Variants of a minibinder against dihydroneopterin triphosphate diphosphatase

The target is dihydroneopterin triphosphate diphosphatase from Pseudomonadota.

Target sequence: MSKKIPVSVLVVVYTPDLQVLMMKRTQKVLTGDFEKDFWQCITGSLDFIDELPHDAAVRELFEETGLNAADFELQDWQHKSTYEIYPQWRHRYADGVVENTEHWFGLKVPSTDMAITLAPLEHTDFQWLPFEQAAALCFSWNNADAIRTLPERINSAEMIG

Starting binder sequence: MPLKTDAEIVDLLFDAIEASGRPLTKDEVLAKLEEILREHGNLAPDRDLDDDEQEFIGVVFEEGVAEKRAAMQ

Predicted complex (target, then binder):
């Protein structure tokens, strides 16, 4: 049985006016009695140990949204976020692995009029939100943190362009 | 047998926590939750939860237990 890879990618999909694409994670255990939804950015682990994080970001974008990263500006944010793997789940990883490393990317798209094709086993809905509202909606802290860096990142890009 | 609803799982988890007779850690509560979900078929025996899914489900059911406790006061 193959061990899980403790490296993942996070892609923040955003517009010039800082609307952010949020994805509603498909619930496979909950029956829906409590109206709490798992909203997230594009995320996923590497498929194999030597896969480049950039290639994983391209793959996850296409699988989860149908967006072809080559049509837009996929940015390596050159950031690694590290978090501890819960002790009860470490048996799925190689011996000695205690942390997951997440690489952050941004995908700048021209508007919210993008055609989004969901993978229903992964996500059941999507929405575009202003970045502060998107960050507040995130279940996971790392997603919210990444979204909140957008103003700094877009200001730097505007100075170059 | 029909699968348990989220509210029924909250009731079972609440009962399990109360039966322990002591405060449980987050990890202990999550372990009891997973046990209950597998016992009633809501989580298949061979299906693993990833870390994010486990945390989300844990928050949902812990909030449900807290609401149940508050309503009993």

All structures and binding effects described here are computed predictions, and none has been measured.

1. Problem: The reference, meaning the best design so far, is initially the starting binder. Its Val10, in helix 1, rests against target Phe34. Say whether V10W hurts or helps predicted binding. Solution: It hurts, and the change is dropped. The variant cannot be placed confidently on the target, possibly because tryptophan is too bulky for the space valine fills.

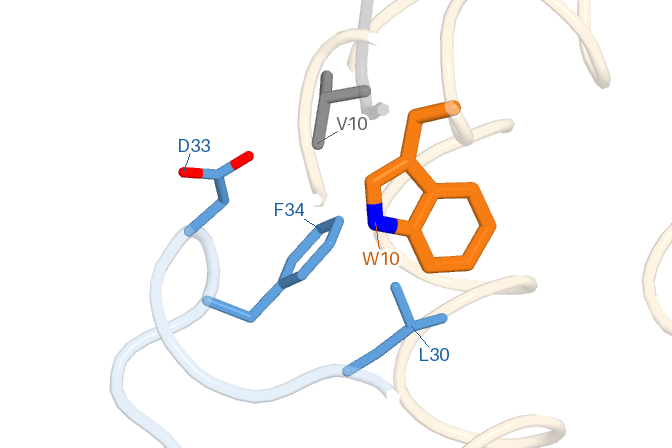
V10W, with the old side chain in gray, the new one in orange, and target Leu30, Asp33 and Phe34 in blue. Only one of the repeated predictions is pictured each time, with dashes for its possible hydrogen bonds; the text goes by what most predictions agree on, which may be fewer bonds.

2. Problem: Binder Glu55, in helix 3, hydrogen-bonds to target Tyr86 and touches Phe139. Predict the direction in which E55I shifts affinity. Solution: Neither direction; predicted affinity is about the same, and the reference stays. Isoleucine lies against both aromatic residues, so nonpolar contact may make up for the lost hydrogen bond.

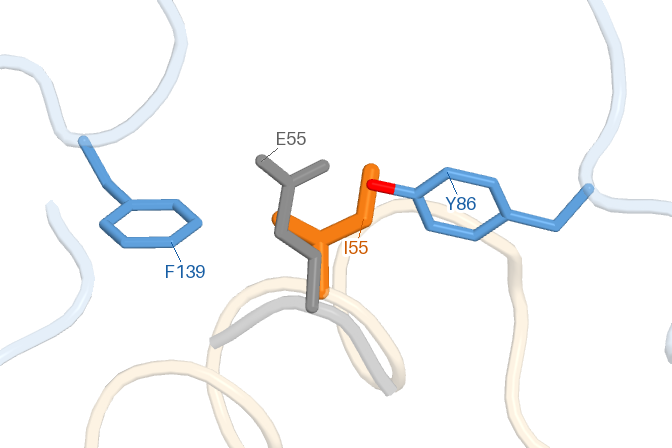
E55I beside target Tyr86 and Phe139.

3. Problem: Binder Asp6, in helix 1, hydrogen-bonds to the target loop from Thr31 to Asp33. The backbone of binder loop residue Leu49 bonds to target Arg92, and Phe56 in binder helix 3 nestles among target residues including Leu30, Phe38 and Phe139. Are D6N, L49F and F56I together an upgrade? Solution: No, they are a large predicted downgrade and are discarded. No reliable complex emerges. Weaker loop bonding or the missing ring at position 56 could be responsible, but the trial does not separate the changes.

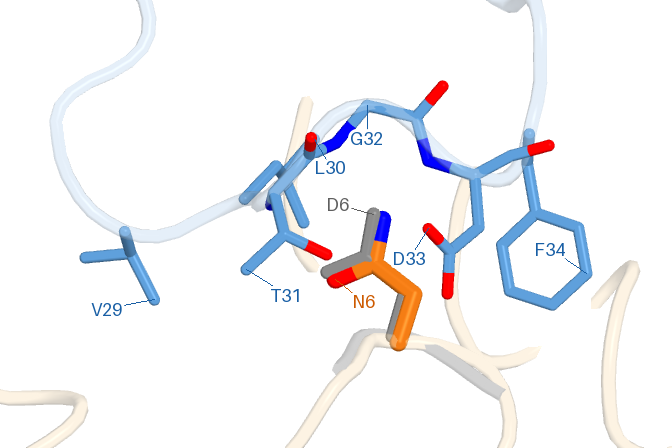
D6N, with the variant laid onto the earlier design's pose, beside target Val29 through Phe34.

4. Problem: Asn42, in a binder loop, only grazes target Lys28, Val29 and Thr31. Does N42M hurt or help? Solution: It hurts predicted binding badly, so asparagine stays. The binder's placement becomes uncertain, which such faint contacts do not explain. Asparagine may support the shape of its own loop.

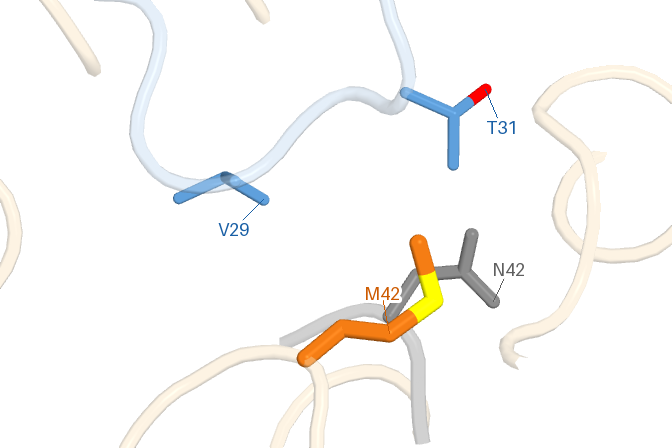
N42M near target Val29 and Thr31.

5. Problem: Binder Glu34, in helix 2, leans on target Trp89. Which way does E34R shift affinity? Solution: Sharply downward in the prediction, and the change is rejected. There is no dependable pose to inspect, but a positive charge may be unwelcome beside the target helix that also carries Arg92.

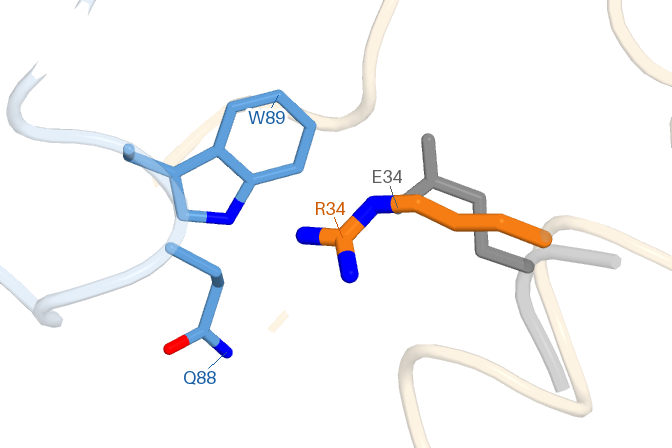
E34R, with the variant laid onto the earlier design's pose, near target Gln88 and Trp89.

6. Problem: Binder Leu49 bonds through its backbone to target Arg92, binder Phe56 sits among target Leu30, Phe38 and their neighbors, and Ile57 in binder helix 3 touches target Val29. Is the combination of L49F, F56M and I57V an upgrade? Solution: No, it is a large computed downgrade, and the reference holds. The complex cannot be modelled with confidence. Trimming two helix side chains may loosen the packing, although L49F, shared with trial 3, could also be the cause.

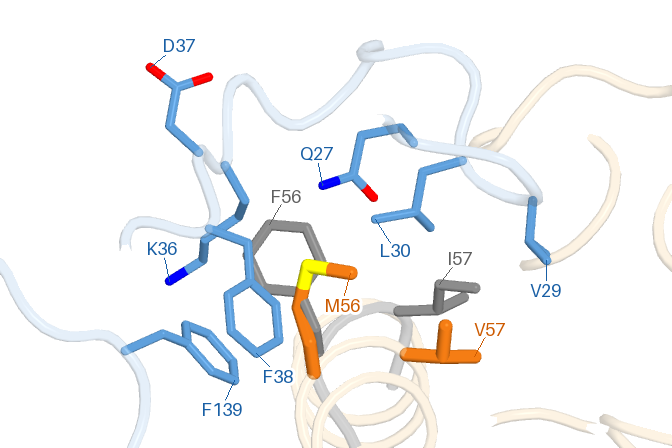
F56M and I57V among target residues including Val29, Leu30, Phe38 and Phe139.

7. Problem: Binder Asp51, in helix 3, brushes target Ile85, Trp89 and Tyr93. Say whether D51H hurts or helps. Solution: It helps predicted binding, and this variant becomes the reference. Histidine settles against target Tyr83 and Tyr86, though binder Ile57 loses touch with target Val29. A largely neutral ring probably suits this aromatic patch better than a short, charged carboxylate.

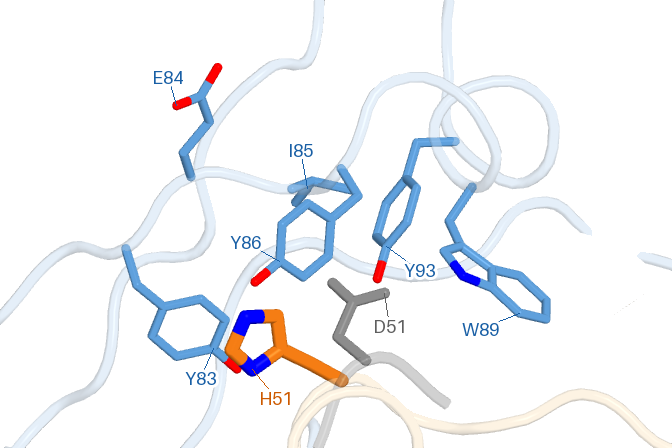
D51H with target Tyr83 through Tyr86, Trp89 and Tyr93.

8. Problem: Binder loop residue Leu43 has only slight contact with target Val29. Predict how L43H shifts affinity. Solution: Downward; affinity is expected to drop, so leucine remains. Histidine just reaches target Arg92, while binder Asp48 stops packing against that arginine. Other contacts form, including binder Leu49 with target Lys28, so the loop may be rearranging unfavorably around a more polar residue.

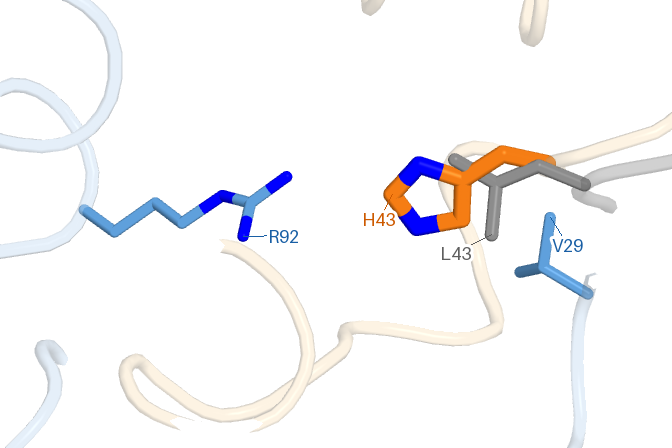
L43H with target Val29 and Arg92.

9. Problem: Binder Asp6 bonds to the target loop at Thr31 to Asp33. In this reference, binder Leu49 skims target Val29, and Glu63 in binder helix 3 skims target Lys36. Are D6Y, L49I and E63D an upgrade? Solution: No, they are a steep predicted downgrade, and none is kept. Tyr6 touches only target Phe34, Ile49 meets target Val29, and Asp63 finds no lasting partner. Binder Ala7 and Val10 also let go of the target loop. Losing the Asp6 hydrogen bonds is a plausible cause, though this trial does not isolate it.

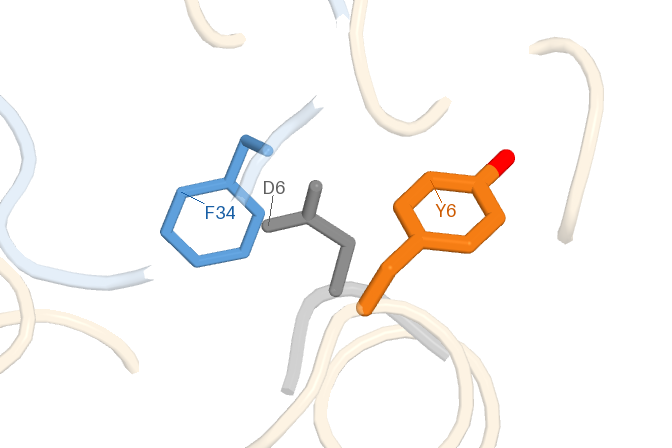
D6Y, with the old binder laid onto the new pose, beside target Phe34.

10. Problem: Binder Gln54, in helix 3, lies against target Trp89. Does Q54I hurt or help? Solution: It helps in the prediction and is carried into the reference. Isoleucine contacts both target Tyr86 and Trp89, and binder Asp27 gains contact with target Gln88. A branched hydrocarbon likely fits these two aromatic side chains better than a polar amide does.

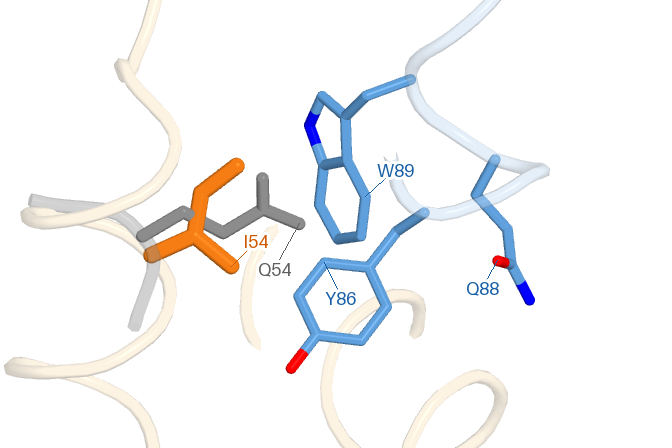
Q54I beside target Tyr86, Gln88 and Trp89.

11. Problem: The backbone of binder Ala7, in helix 1, bonds to target Asp33. Binder Asp27, in helix 2, lies along target Tyr86 to Gln88, with a backbone bond to Gln88, and binder Phe56 sits by target Leu30, Lys36 and Phe38. Which way do A7T, D27F and F56Y move affinity? Solution: Downward; predicted affinity falls, and all three are dropped. Thr7 adds a hydrogen bond to target Asp33, and Tyr56 adds one to the backbone of target Lys36 but leaves Asp37. Phe27 trades target Gln88 for Glu84. The new bonds may not repay the lost contacts, but no single change can be blamed.

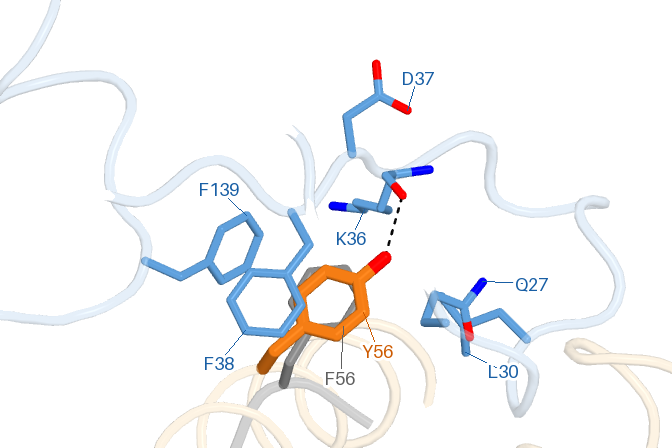
F56Y among target Gln27, Leu30, Lys36, Asp37, Phe38 and Phe139.

12. Problem: Binder Glu55 touches target Tyr86 and Phe139 and hydrogen-bonds to the tyrosine. Is E55Y an upgrade over the reference? Solution: No, it is a predicted downgrade, and glutamate stays. Tyr55 touches both residues without the hydrogen bond, and binder helix 2 loses interactions with target Gln88 and Trp89. Since isoleucine gives up the same bond harmlessly in trial 2, tyrosine's bulk is the likelier problem.

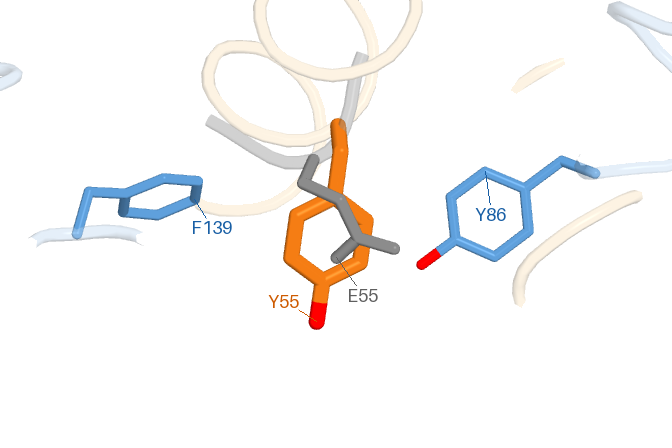
E55Y next to target Tyr86 and Phe139.

13. Problem: Binder loop residue Asp48 forms salt bridges with target Lys4 and Arg92. Say whether D48W hurts or helps. Solution: Neither; computed binding is about the same, and the reference is unchanged. Tryptophan rests on target His91 and Arg92, where its broad ring may compensate for the lost charge pairs.

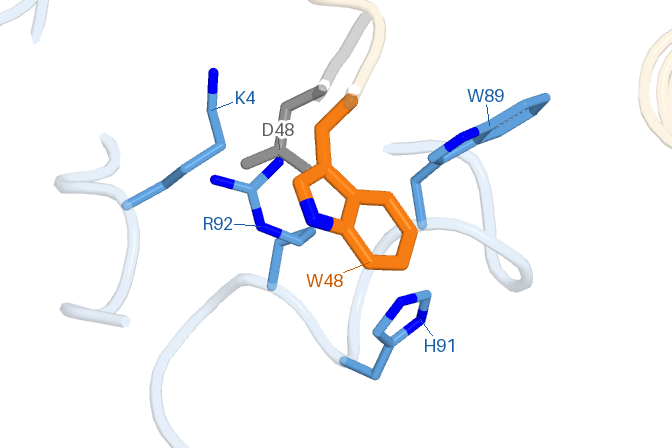
D48W with target Lys4, Trp89, His91 and Arg92.

14. Problem: Binder Asp6 hydrogen-bonds to the backbone of target Thr31, Gly32 and Asp33 and to the Thr31 side chain, while sitting near the like charge of Asp33. Predict the direction in which D6A shifts affinity. Solution: Downward; affinity is expected to fall, so aspartate stays. Alanine keeps only a bond between its backbone and that of target Thr31, and binder Val10 and Val60 lose target Phe34. This lone change suggests that the carboxylate organizes the target loop, a benefit that outweighs any repulsion.

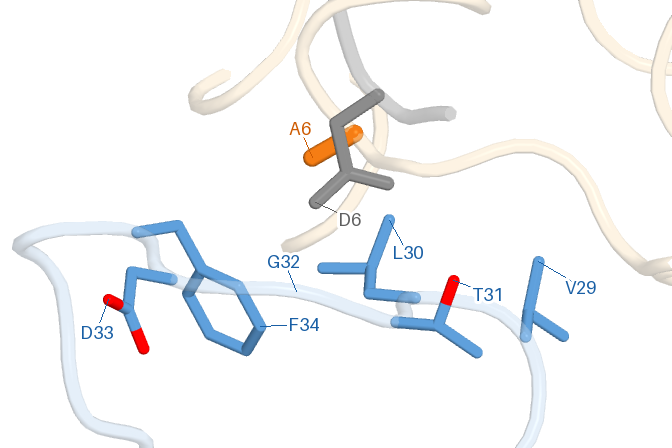
D6A against target Val29 through Phe34.

15. Problem: Binder Asp6 holds that same target loop. Leu37, in binder helix 2, presses on target Val29, which binder Leu43 only brushes. Are D6E, L37K and L43Y an upgrade? Solution: No, they are a large predicted downgrade and are set aside. No trustworthy pose results. Glutamate may be too long for the loop's hydrogen bonds, and lysine may suit the nonpolar valine poorly, but the three effects cannot be told apart.

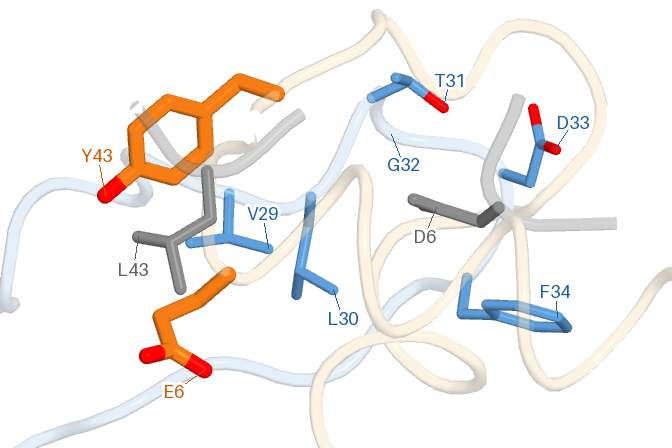
D6E and L43Y, with the variant laid onto the earlier design's pose, near target Val29 through Phe34.

16. Problem: Binder Glu53, in helix 3, makes a salt bridge with target Arg25. Does E53Q hurt or help? Solution: It hurts modelled binding and is not kept. Glutamine still touches the arginine, but the salt bridge is gone, as are hydrogen bonds from binder helix 2 to target Gln88 and Trp89. The two side chains are similar in size, which points to the charge as what matters.

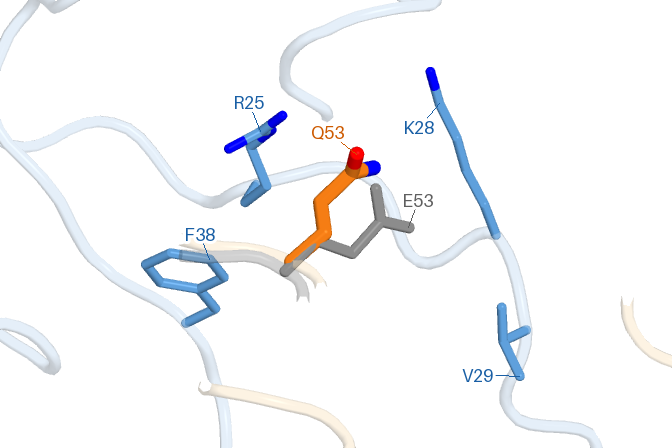
E53Q with target Arg25, Lys28, Val29 and Phe38.

17. Problem: Binder Glu34 touches and hydrogen-bonds to target Trp89, binder Ile54 contacts target Tyr86 and Trp89, and Val59 in binder helix 3 meets target Lys36 and Phe139. Which way do E34Y, I54L and V59S shift affinity? Solution: Upward; predicted affinity rises, and all three enter the reference. Tyr34 lies against target Trp89 and hydrogen-bonds to Arg92, Leu54 keeps both aromatic partners, and Ser59 retains target Phe139. Binder Asp27 now bonds to target Gln88 through its side chain, and binder Leu43 closes onto target Val29. Tyrosine's ring and hydroxyl seem well matched to this target helix, but the credit belongs to the set.

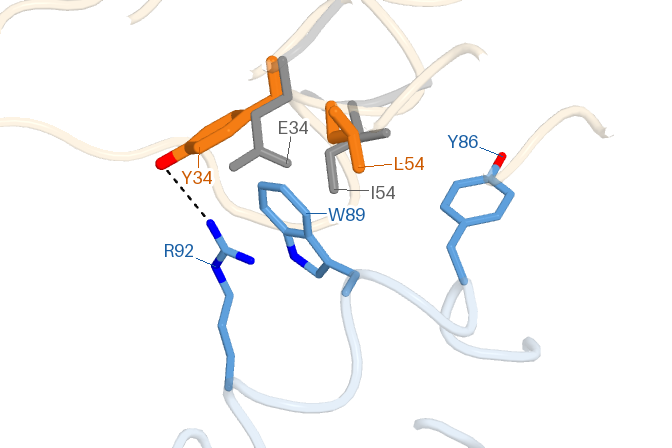
E34Y and I54L beside target Tyr86, Trp89 and Arg92.

18. Problem: Binder Leu37 sits against target Val29. Is L37M an upgrade? Solution: No, it is a large predicted downgrade, and leucine stays. Methionine still touches the valine, and binder Ser59 gains a bond to target Lys36. However, binder Lys26 loses target Tyr86, and binder Asp27 loses its bonds to target Gln88. The local contact does not explain the drop, which may reflect a shift of helix 2.

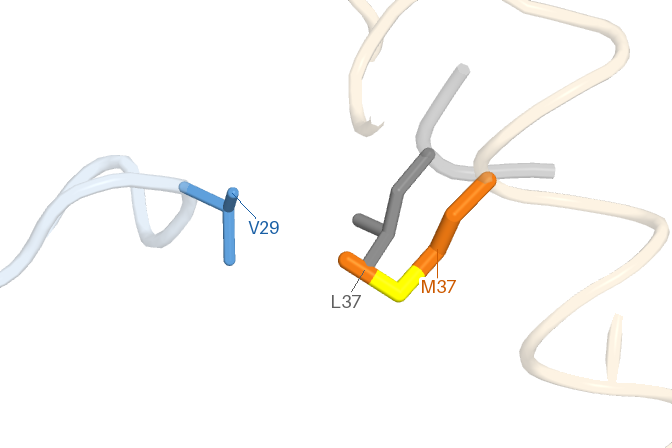
L37M beside target Val29.

The best design overall comes from trial 17 and differs from the start by E34Y, D51H, Q54L and V59S. It is predicted to bind far better than the start, and its interface is modelled with confidence.

Final binder sequence: MPLKTDAEIVDLLFDAIEASGRPLTKDEVLAKLYEILREHGNLAPDRDLDHDELEFIGSVFEEGVAEKRAAMQ

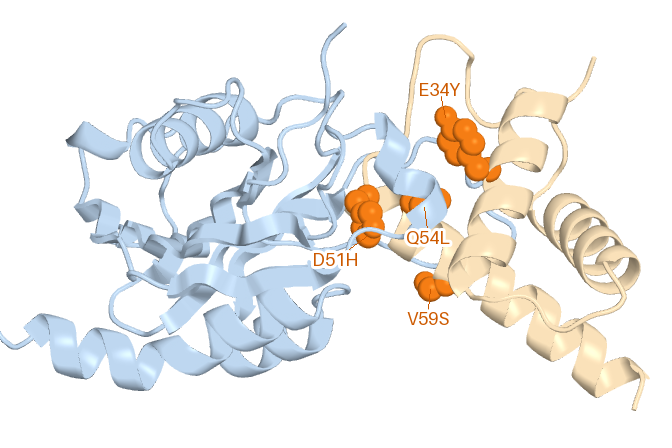
The whole final complex, with the target in pale blue, the binder in pale orange, and side chains that differ from the start as orange spheres.

The predictions favor a binder that grips both the target loop from Val29 to Phe38 and the aromatic patch around target Tyr86 and Trp89. At the loop, binder position 6 does best with aspartate, whose short carboxylate bonds to the target backbone. Binder Val10, Leu37, Leu43, Phe56, Ile57, Val60 and Phe61 supply the surrounding nonpolar contact. At the aromatic patch, the favored binder residues are histidine at 51, a branched nonpolar residue at 54 and, as part of a combined change, tyrosine at 34, with Asp27 bonding to target Gln88. A negative charge at binder position 53 is preferred opposite target Arg25.

Binder position 48 tolerates tryptophan and position 55 tolerates isoleucine, without predicted gain. The predictions disfavor large rings at binder positions 10 and 55, arginine at 34, histidine at 43, methionine at 37 or 42, and removal of the carboxylate at 6 or 53. Every variant replacing binder Phe56 also fares worse, though always alongside other changes, so keeping it is the cautious choice.